The target is a bacteriocin immunity protein from Ligilactobacillus equi.

Target sequence: MKHEERLAELNNKLGAFYEALDNETAQALVREAYYQINQGSPQANYHAIPQAMQELKRGLGTLSMRRANYLTGQSALLWRELEPYTRQSFLQNIGLARGYFG

Starting nanobody, numbered sequentially along the chain like the target: QVQLQESGGGLVQAGGSLRLSCAASGSISKISYMGWYRQAPGKQRELVAHSFSGGFEVYADSVKGRFTISRDNAKNTVYLQMNSLKPEDTAVYYCNAQIKTSSGRYYLYWGQGTQVTVSS

Backbone model:
Amino acid sequence: MKHEERLAELNNKLGAFYEALDNETAQALVREAYYQINQGSPQANYHAIPQAMQELKRGLGTLSMRRANYLTGQSALLWRELEPYTRQSFLQNIGLARGYFG
Amino acid sequence: QVQLQESGGGLVQAGGSLRLSCAASGSISKISYMGWYRQAPGKQRELVAHSFSGGFEVYADSVKGRFTISRDNAKNTVYLQMNSLKPEDTAVYYCNAQIKTSSGRYYLYWGQGTQVTVSS
């Protein structure tokens, strides 16, 4: 899959996730992740994916520790589609986690 | 097969306003998002604003409160209302969209750019 096509799919999933959330803090985290992977050149955007998604996961994890279920129904399903972007093995398979195996 | 056409750029005095438009035409099945990037001389292209079909909007911090993105989904057109313009807003502004064509795949499209020059 081309880098541009994968970024397009990720952007669409982030947008759908944002719209499915009813928690403003979670929505702000999604907006920030989207900004980070779209703020620059296409090459820089693709390479921003690991850090942006890790920061999103960390922020959502912190929110989850403080509040009962902000992920419900559709938003939970959409998070399942996004969560692989936070894992080293998946990132390696799409060319983003090289040199960091340890 | 898909083209983006920008309009509305020009020369304006600081504190002034401009409205940019970008229309998508061709074999369009669905537009996921449309928006604007800009590139000043000697700098990298940067995101200004994106608008999703569902209304989710993202702005660069440097333009929040001054620029407003909007879209007309029936016309496949995005607009950028730029108020309180500053000399640092001077750049070529590029329309950008991710568009699903009749092939069923999304592609990234760019316009040719429109110059915005803000004099002090």

Every structure and binding outcome described here is a computational prediction, not a measurement.

## Candidate 1: position 54

With serine in place of the nanobody's Gly54, in CDR2, predicted affinity falls. The glycine hydrogen-bonds to the target's Glu19 through its backbone, while serine both bonds to and rests against that glutamate. The contacts do not explain the loss, though the loop may need glycine's flexibility. The starting design remains the incumbent.

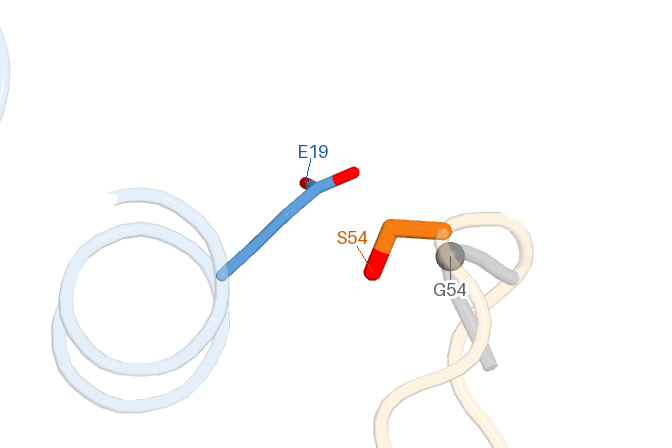
Serine in place of Gly54 beside Glu19, with the old residue gray, the new one orange and the target blue. Dashes in these pictures mark polar contacts in a single prediction; the text counts only contacts that most of the models share.

## Candidate 2: position 50

Tyrosine in place of His50, in CDR2, is far inferior by the score. The histidine hydrogen-bonds to the target's Tyr34 and lies against both it and Asn38. The variant cannot be placed reliably, so its contacts are unknown; the larger ring may not fit.

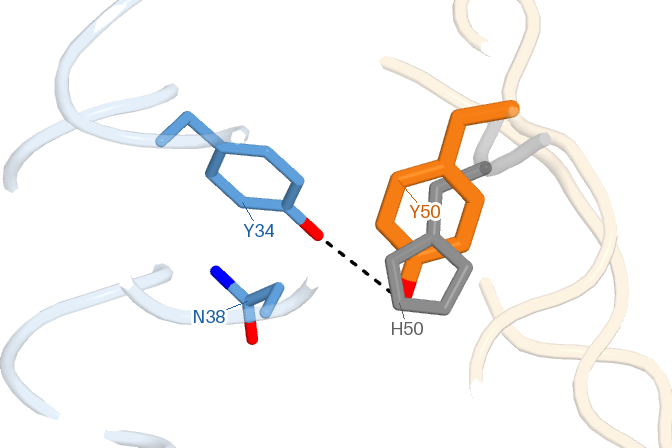
Tyrosine in place of His50, with the target's Tyr34 and Asn38.

## Candidate 3: position 56

Tyrosine in place of Phe56, also in CDR2, is expected to give a much weaker binder. The phenylalanine nestles among the target's Gly15, Tyr18, Arg31 and Tyr34, whereas the variant has no dependable binding geometry. Only a hydroxyl is added, which suggests little room or no partner for a polar tip.

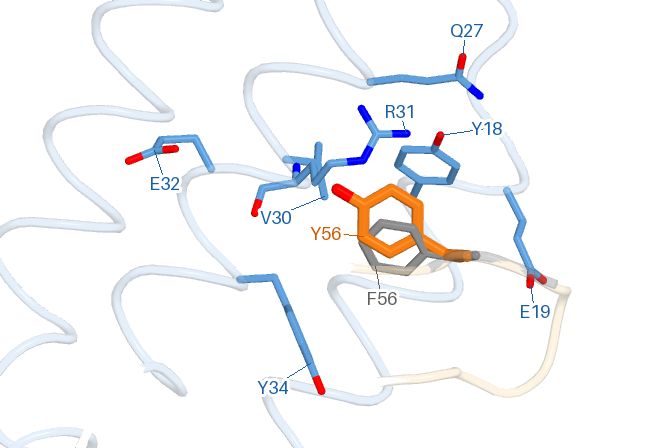
Tyrosine in place of Phe56, laid onto the earlier design's pose, near target residues including Tyr18, Val30, Arg31 and Tyr34.

## Candidate 4: position 56

Predicted binding is sharply reduced with asparagine in place of Phe56. Again the complex is too uncertain to read. A short, polar amide is probably a poor replacement for a hydrophobic ring between the target's Tyr18 and Tyr34.

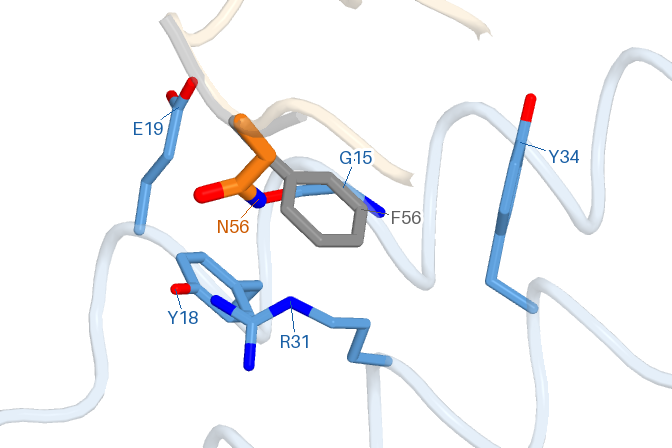
Asparagine in place of Phe56, laid onto the earlier design's pose, with the target's Gly15, Tyr18, Glu19, Arg31 and Tyr34.

## Candidate 5: position 57

With isoleucine in place of Glu57, in CDR2, predicted affinity rises. The glutamate's backbone hydrogen-bonds to the target's Arg31, which isoleucine only grazes. Elsewhere, the nanobody's Leu108 comes to rest on the target's Glu4. These contacts do not clearly account for the gain, though a branched side chain might steady the local backbone. This candidate becomes the incumbent.

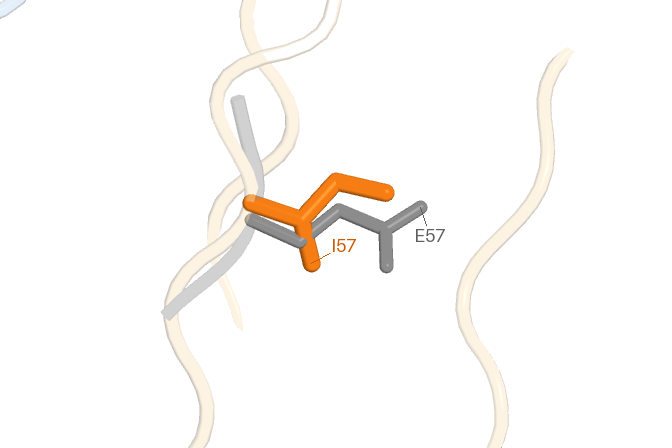
Isoleucine in place of Glu57, with no target residue close enough to draw.

## Candidate 6: positions 52, 54 and 56

This candidate has leucine in place of Phe52, proline in place of Gly54 and alanine in place of Phe56, and it is far inferior by the score. In the incumbent, Phe52 covers the target's Asn11, Gly15 and Tyr34, Phe56 fills the neighboring patch, and the backbones of Gly54 and Phe56 bond to the target's Glu19. No trustworthy arrangement emerges for the variant. Lost hydrophobic bulk and a stiffened loop are both plausible causes, but cannot be separated.

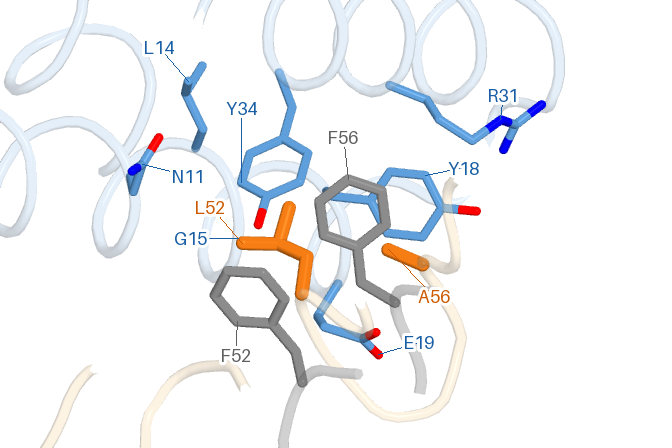
Alanine in place of Phe56 and leucine in place of Phe52, near target residues including Asn11, Gly15, Tyr18 and Tyr34.

## Candidate 7: position 108

Serine in place of Leu108, in CDR3, improves predicted binding. Leucine leans on the target's Glu4, while serine makes no consistent contact in this model. A small polar residue may suit this acidic edge better than a greasy one. The substitution is carried forward.

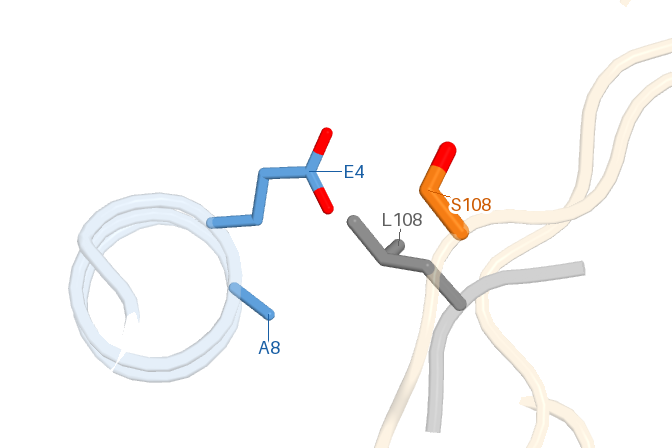
Serine in place of Leu108, with the target's Glu4 and Ala8.

## Candidate 8: positions 33, 52 and 56

Methionine in place of Tyr33 in CDR1, leucine in place of Phe52 and methionine in place of Phe56 together yield what is expected to be a stronger binder. Met33 gives up the tyrosine's hydrogen bond and packing with the target's Asn11 and just brushes Tyr34, while the nanobody's Gln98 takes over at Asn11. Leu52 retains only Tyr34. Met56 keeps Tyr18, Arg31 and Tyr34, leaves Gly15 and Glu19, and reaches Val30.

The CDR2 backbone bonds to the target's Glu19 disappear, and the nanobody's Ser32 trades its hydrogen bond to Asn12 for packing. Flexible methionine may fit the hydrophobic patch better than a rigid ring, but no single substitution can take the credit. All three enter the incumbent.

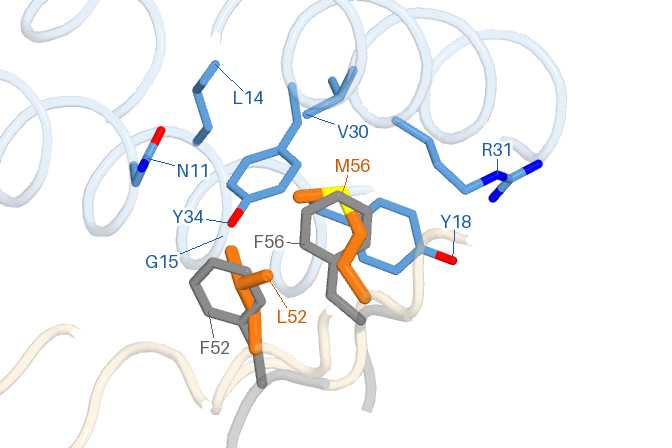
Methionine in place of Phe56 and leucine in place of Phe52, near target residues including Tyr18, Val30, Arg31 and Tyr34.

## Candidate 9: position 50

Predicted affinity falls steeply with leucine in place of His50. Leucine sits against the target's Tyr34 and Asn38 but cannot make histidine's hydrogen bond to Tyr34, and the nanobody's Val58 loses touch with Arg31. Since tyrosine also fares badly, this site seems to need histidine's combination of compact shape and hydrogen bonding.

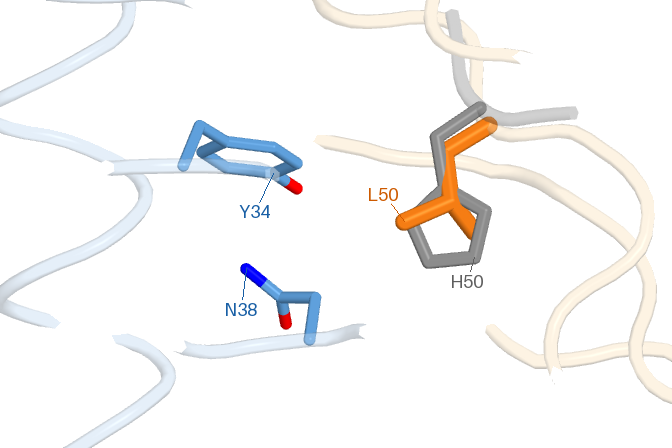
Leucine in place of His50, with the target's Tyr34 and Asn38.

## Candidate 10: position 55

Methionine in place of Gly55, in CDR2, is inferior by the score. Glycine scarcely meets the target's Tyr18, whereas methionine lies against Glu19. The added contact brings no net benefit, perhaps because the turn prefers a backbone shape that glycine adopts most easily.

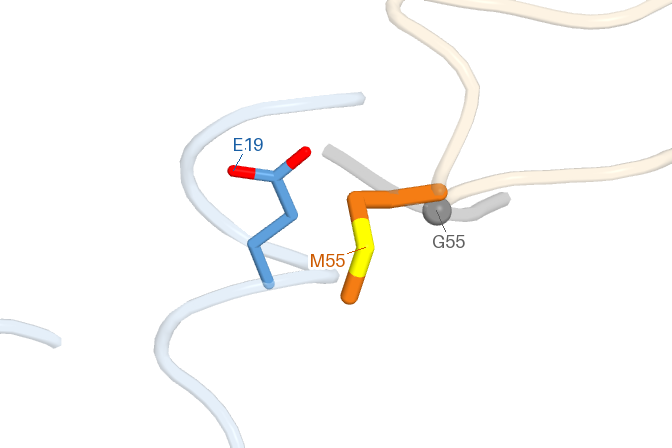
Methionine in place of Gly55, with the target's Glu19.

## Candidate 11: position 107

Leucine in place of Tyr107, in CDR3, leaves predicted binding essentially unchanged. Tyrosine's packing against the target's Glu5 is lost and nothing lasting replaces it, so that contact appears to matter little. The incumbent keeps its tyrosine.

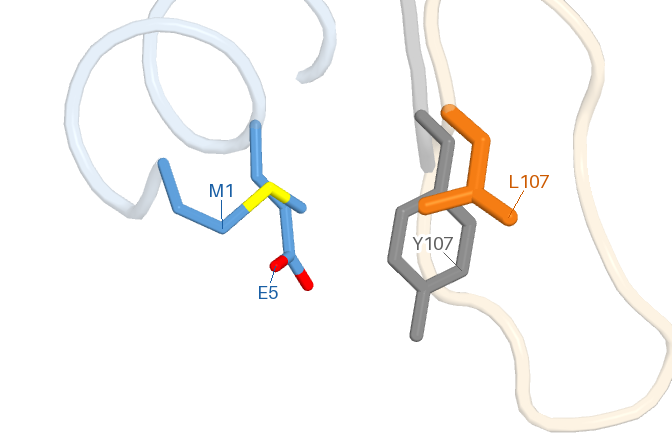
Leucine in place of Tyr107, with the target's Met1 and Glu5.

## Candidate 12: position 55

With tryptophan in place of Gly55, the nanobody is expected to be a far weaker binder. Despite its size, the ring only skims the target's Tyr18 and Glu19. The nanobody's Met56 loses Val30, and packing against Asn38 passes from framework Tyr37 to His50. Bulk in this turn may unsettle the neighboring contacts.

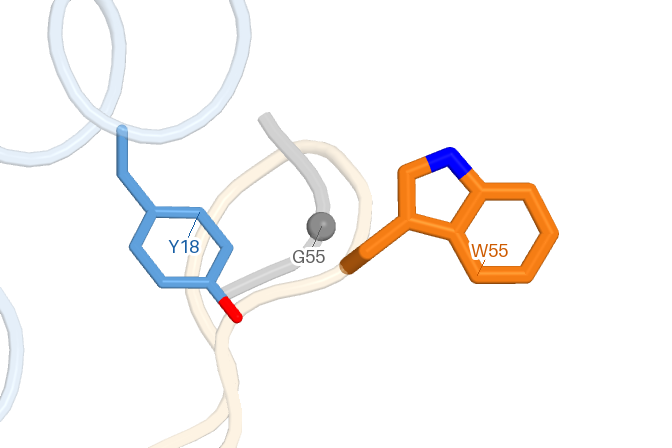
Tryptophan in place of Gly55, with the target's Tyr18.

## Candidate 13: position 106

Predicted affinity holds about level with leucine in place of Tyr106, in CDR3. Tyrosine spans the target's Ala8, Glu9 and Asn12 and hydrogen-bonds to the last; leucine keeps only the packing on Ala8 and Asn12. The nanobody's Ser32 now bonds to Asn12, possibly compensating, although Tyr37 and Gln98 lose some packing. The incumbent stands.

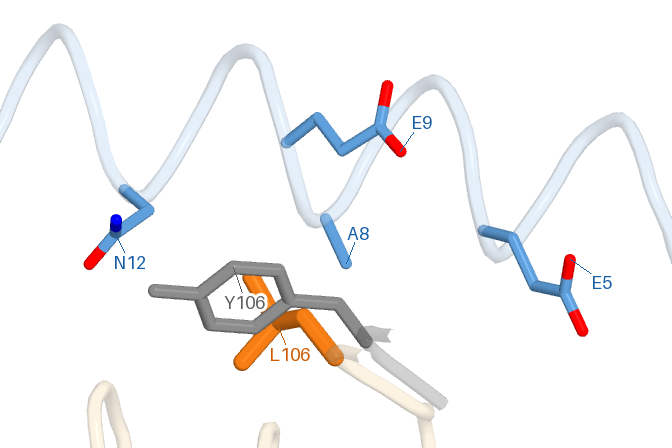
Leucine in place of Tyr106, with the target's Glu5, Ala8, Glu9 and Asn12.

## Candidate 14: position 59

Valine in place of Tyr59, at the end of CDR2, is neither superior nor inferior by the score. Tyrosine hardly reaches the target's Tyr35 and valine has no regular partner, consistent with a peripheral position. It is not adopted.

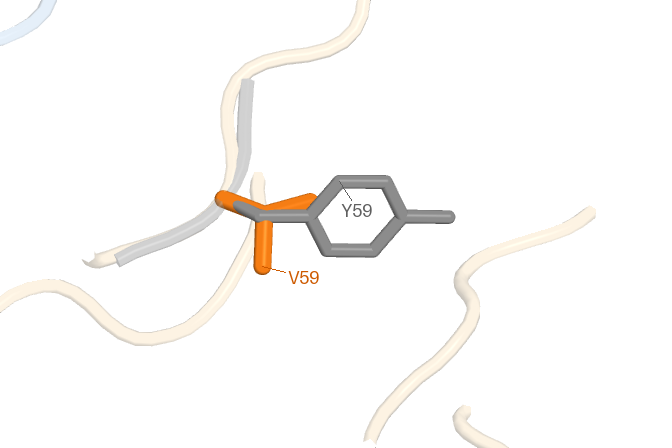
Valine in place of Tyr59, with no target residue near enough to show.

## Candidate 15: positions 54, 58 and 107

With proline in place of Gly54, threonine in place of Val58 and proline in place of Tyr107, predicted binding is greatly reduced. Neither proline holds a target contact. Thr58 stays on the target's Tyr34 and Tyr35 but loses Arg31. The nanobody's Tyr37 loses both its packing on Asn38 and its bond to that residue's backbone, although His50 gains contact there. Proline's rigidity or threonine's polarity could be responsible; the combination does not reveal which.

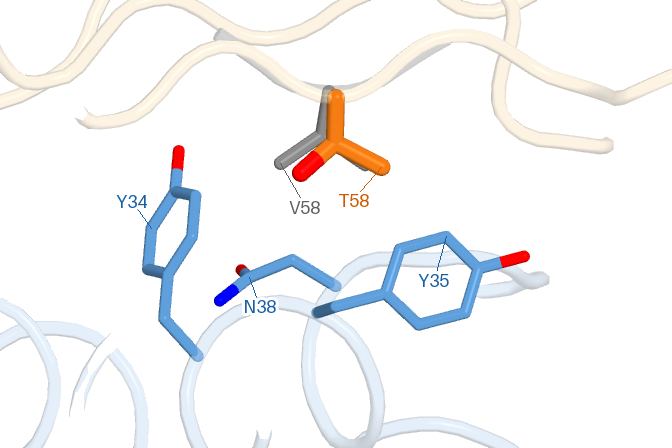
Threonine in place of Val58, with the old binder laid onto the new pose, beside the target's Tyr34, Tyr35 and Asn38.

## Candidate 16: position 106

Glutamate in place of Tyr106 makes no real difference to predicted affinity. It sheds the ring's packing but still hydrogen-bonds to the target's Asn12. The nanobody's Ser32 also bonds to Asn12, and Gln98 shifts from Asn11 to Asn12 and the backbone of Ala8. This polar network seems able to rearrange at little cost. Tyr106 stays.

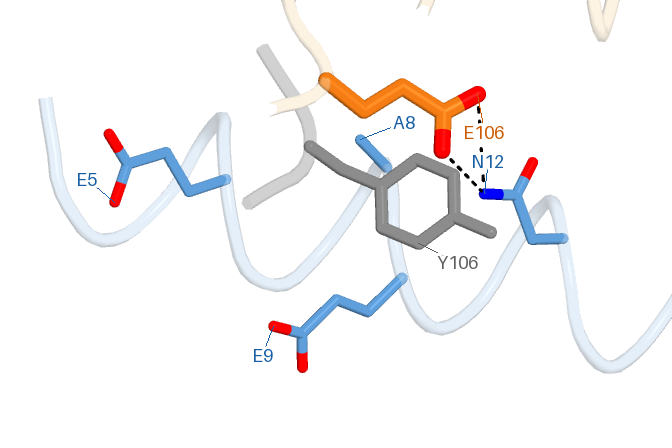
Glutamate in place of Tyr106, with the target's Glu5, Ala8, Glu9 and Asn12.

## Candidate 17: position 55

Serine in place of Gly55 is expected to make a weaker binder. It adds a hydrogen bond to the target's Glu19, and the nanobody's Tyr37 reaches Gly40, but Tyr106 loses its bond to Asn12. With small, flexible and bulky side chains all losing here, glycine's backbone freedom is the likeliest explanation.

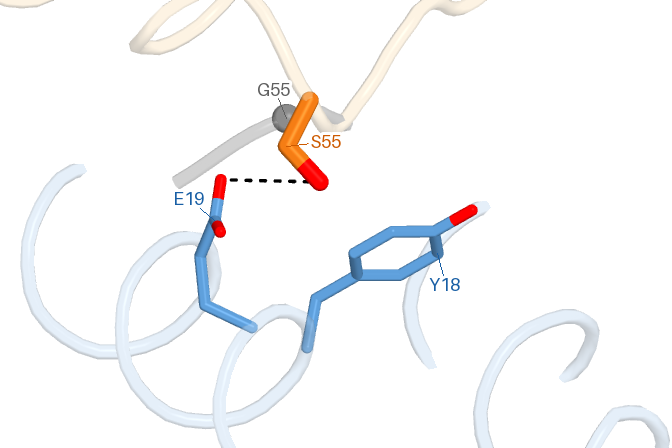
Serine in place of Gly55, with the target's Tyr18 and Glu19.

## Candidate 18: position 107

With valine in place of Tyr107, predicted binding stays about the same. Like leucine, valine drops the contact with the target's Glu5, again suggesting it is dispensable. The incumbent is retained.

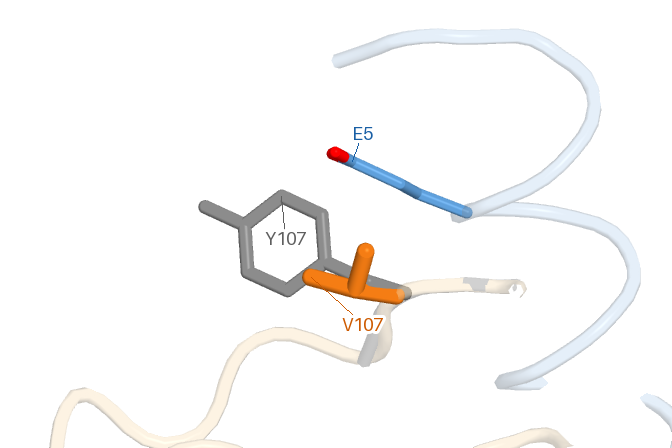
Valine in place of Tyr107, with the target's Glu5.

## What this target wants

The best design is candidate 8, which carries Met33, Leu52, Met56, Ile57 and Ser108. It is far superior to the start by the score, and its interface is confidently modelled.

Final sequence: QVQLQESGGGLVQAGGSLRLSCAASGSISKISMMGWYRQAPGKQRELVAHSLSGGMIVYADSVKGRFTISRDNAKNTVYLQMNSLKPEDTAVYYCNAQIKTSSGRYYSYWGQGTQVTVSS

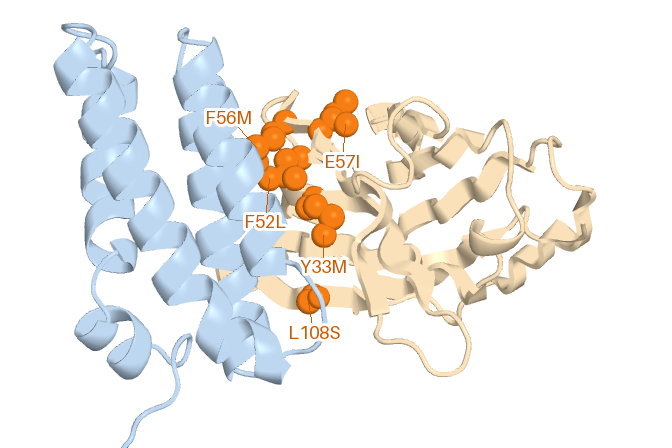
The whole final complex, with the target pale blue, the nanobody pale orange and side chains that differ from the start as orange spheres.

The predictions favor an interface built around the target's helical Tyr34. The nanobody's His50 hydrogen-bonds to it, with hydrophobic Leu52, Met56 and Val58 gathered around. Position 56 suits a sizeable nonpolar side chain that reaches the target's Tyr18, Val30 and Arg31. Framework Tyr37 and Leu47, never varied, extend the interface over the target's Tyr35, Asn38 and Gln39.

On the polar side, the nanobody's Lys30, Ser32, Gln98 and Tyr106 engage the target's Asn11 and Asn12, and Arg105 forms a salt bridge with Glu5. Positions 59, 106 and 107 tolerate the substitutions tried. Isoleucine is favored over glutamate at 57, and serine over leucine at 108, where it lies against the target's Glu4 in the final model.

The predictions argue against replacing His50, putting polar groups at 56, or adding side chains at Gly54 and Gly55, even ones that gain contact with the target's Glu19.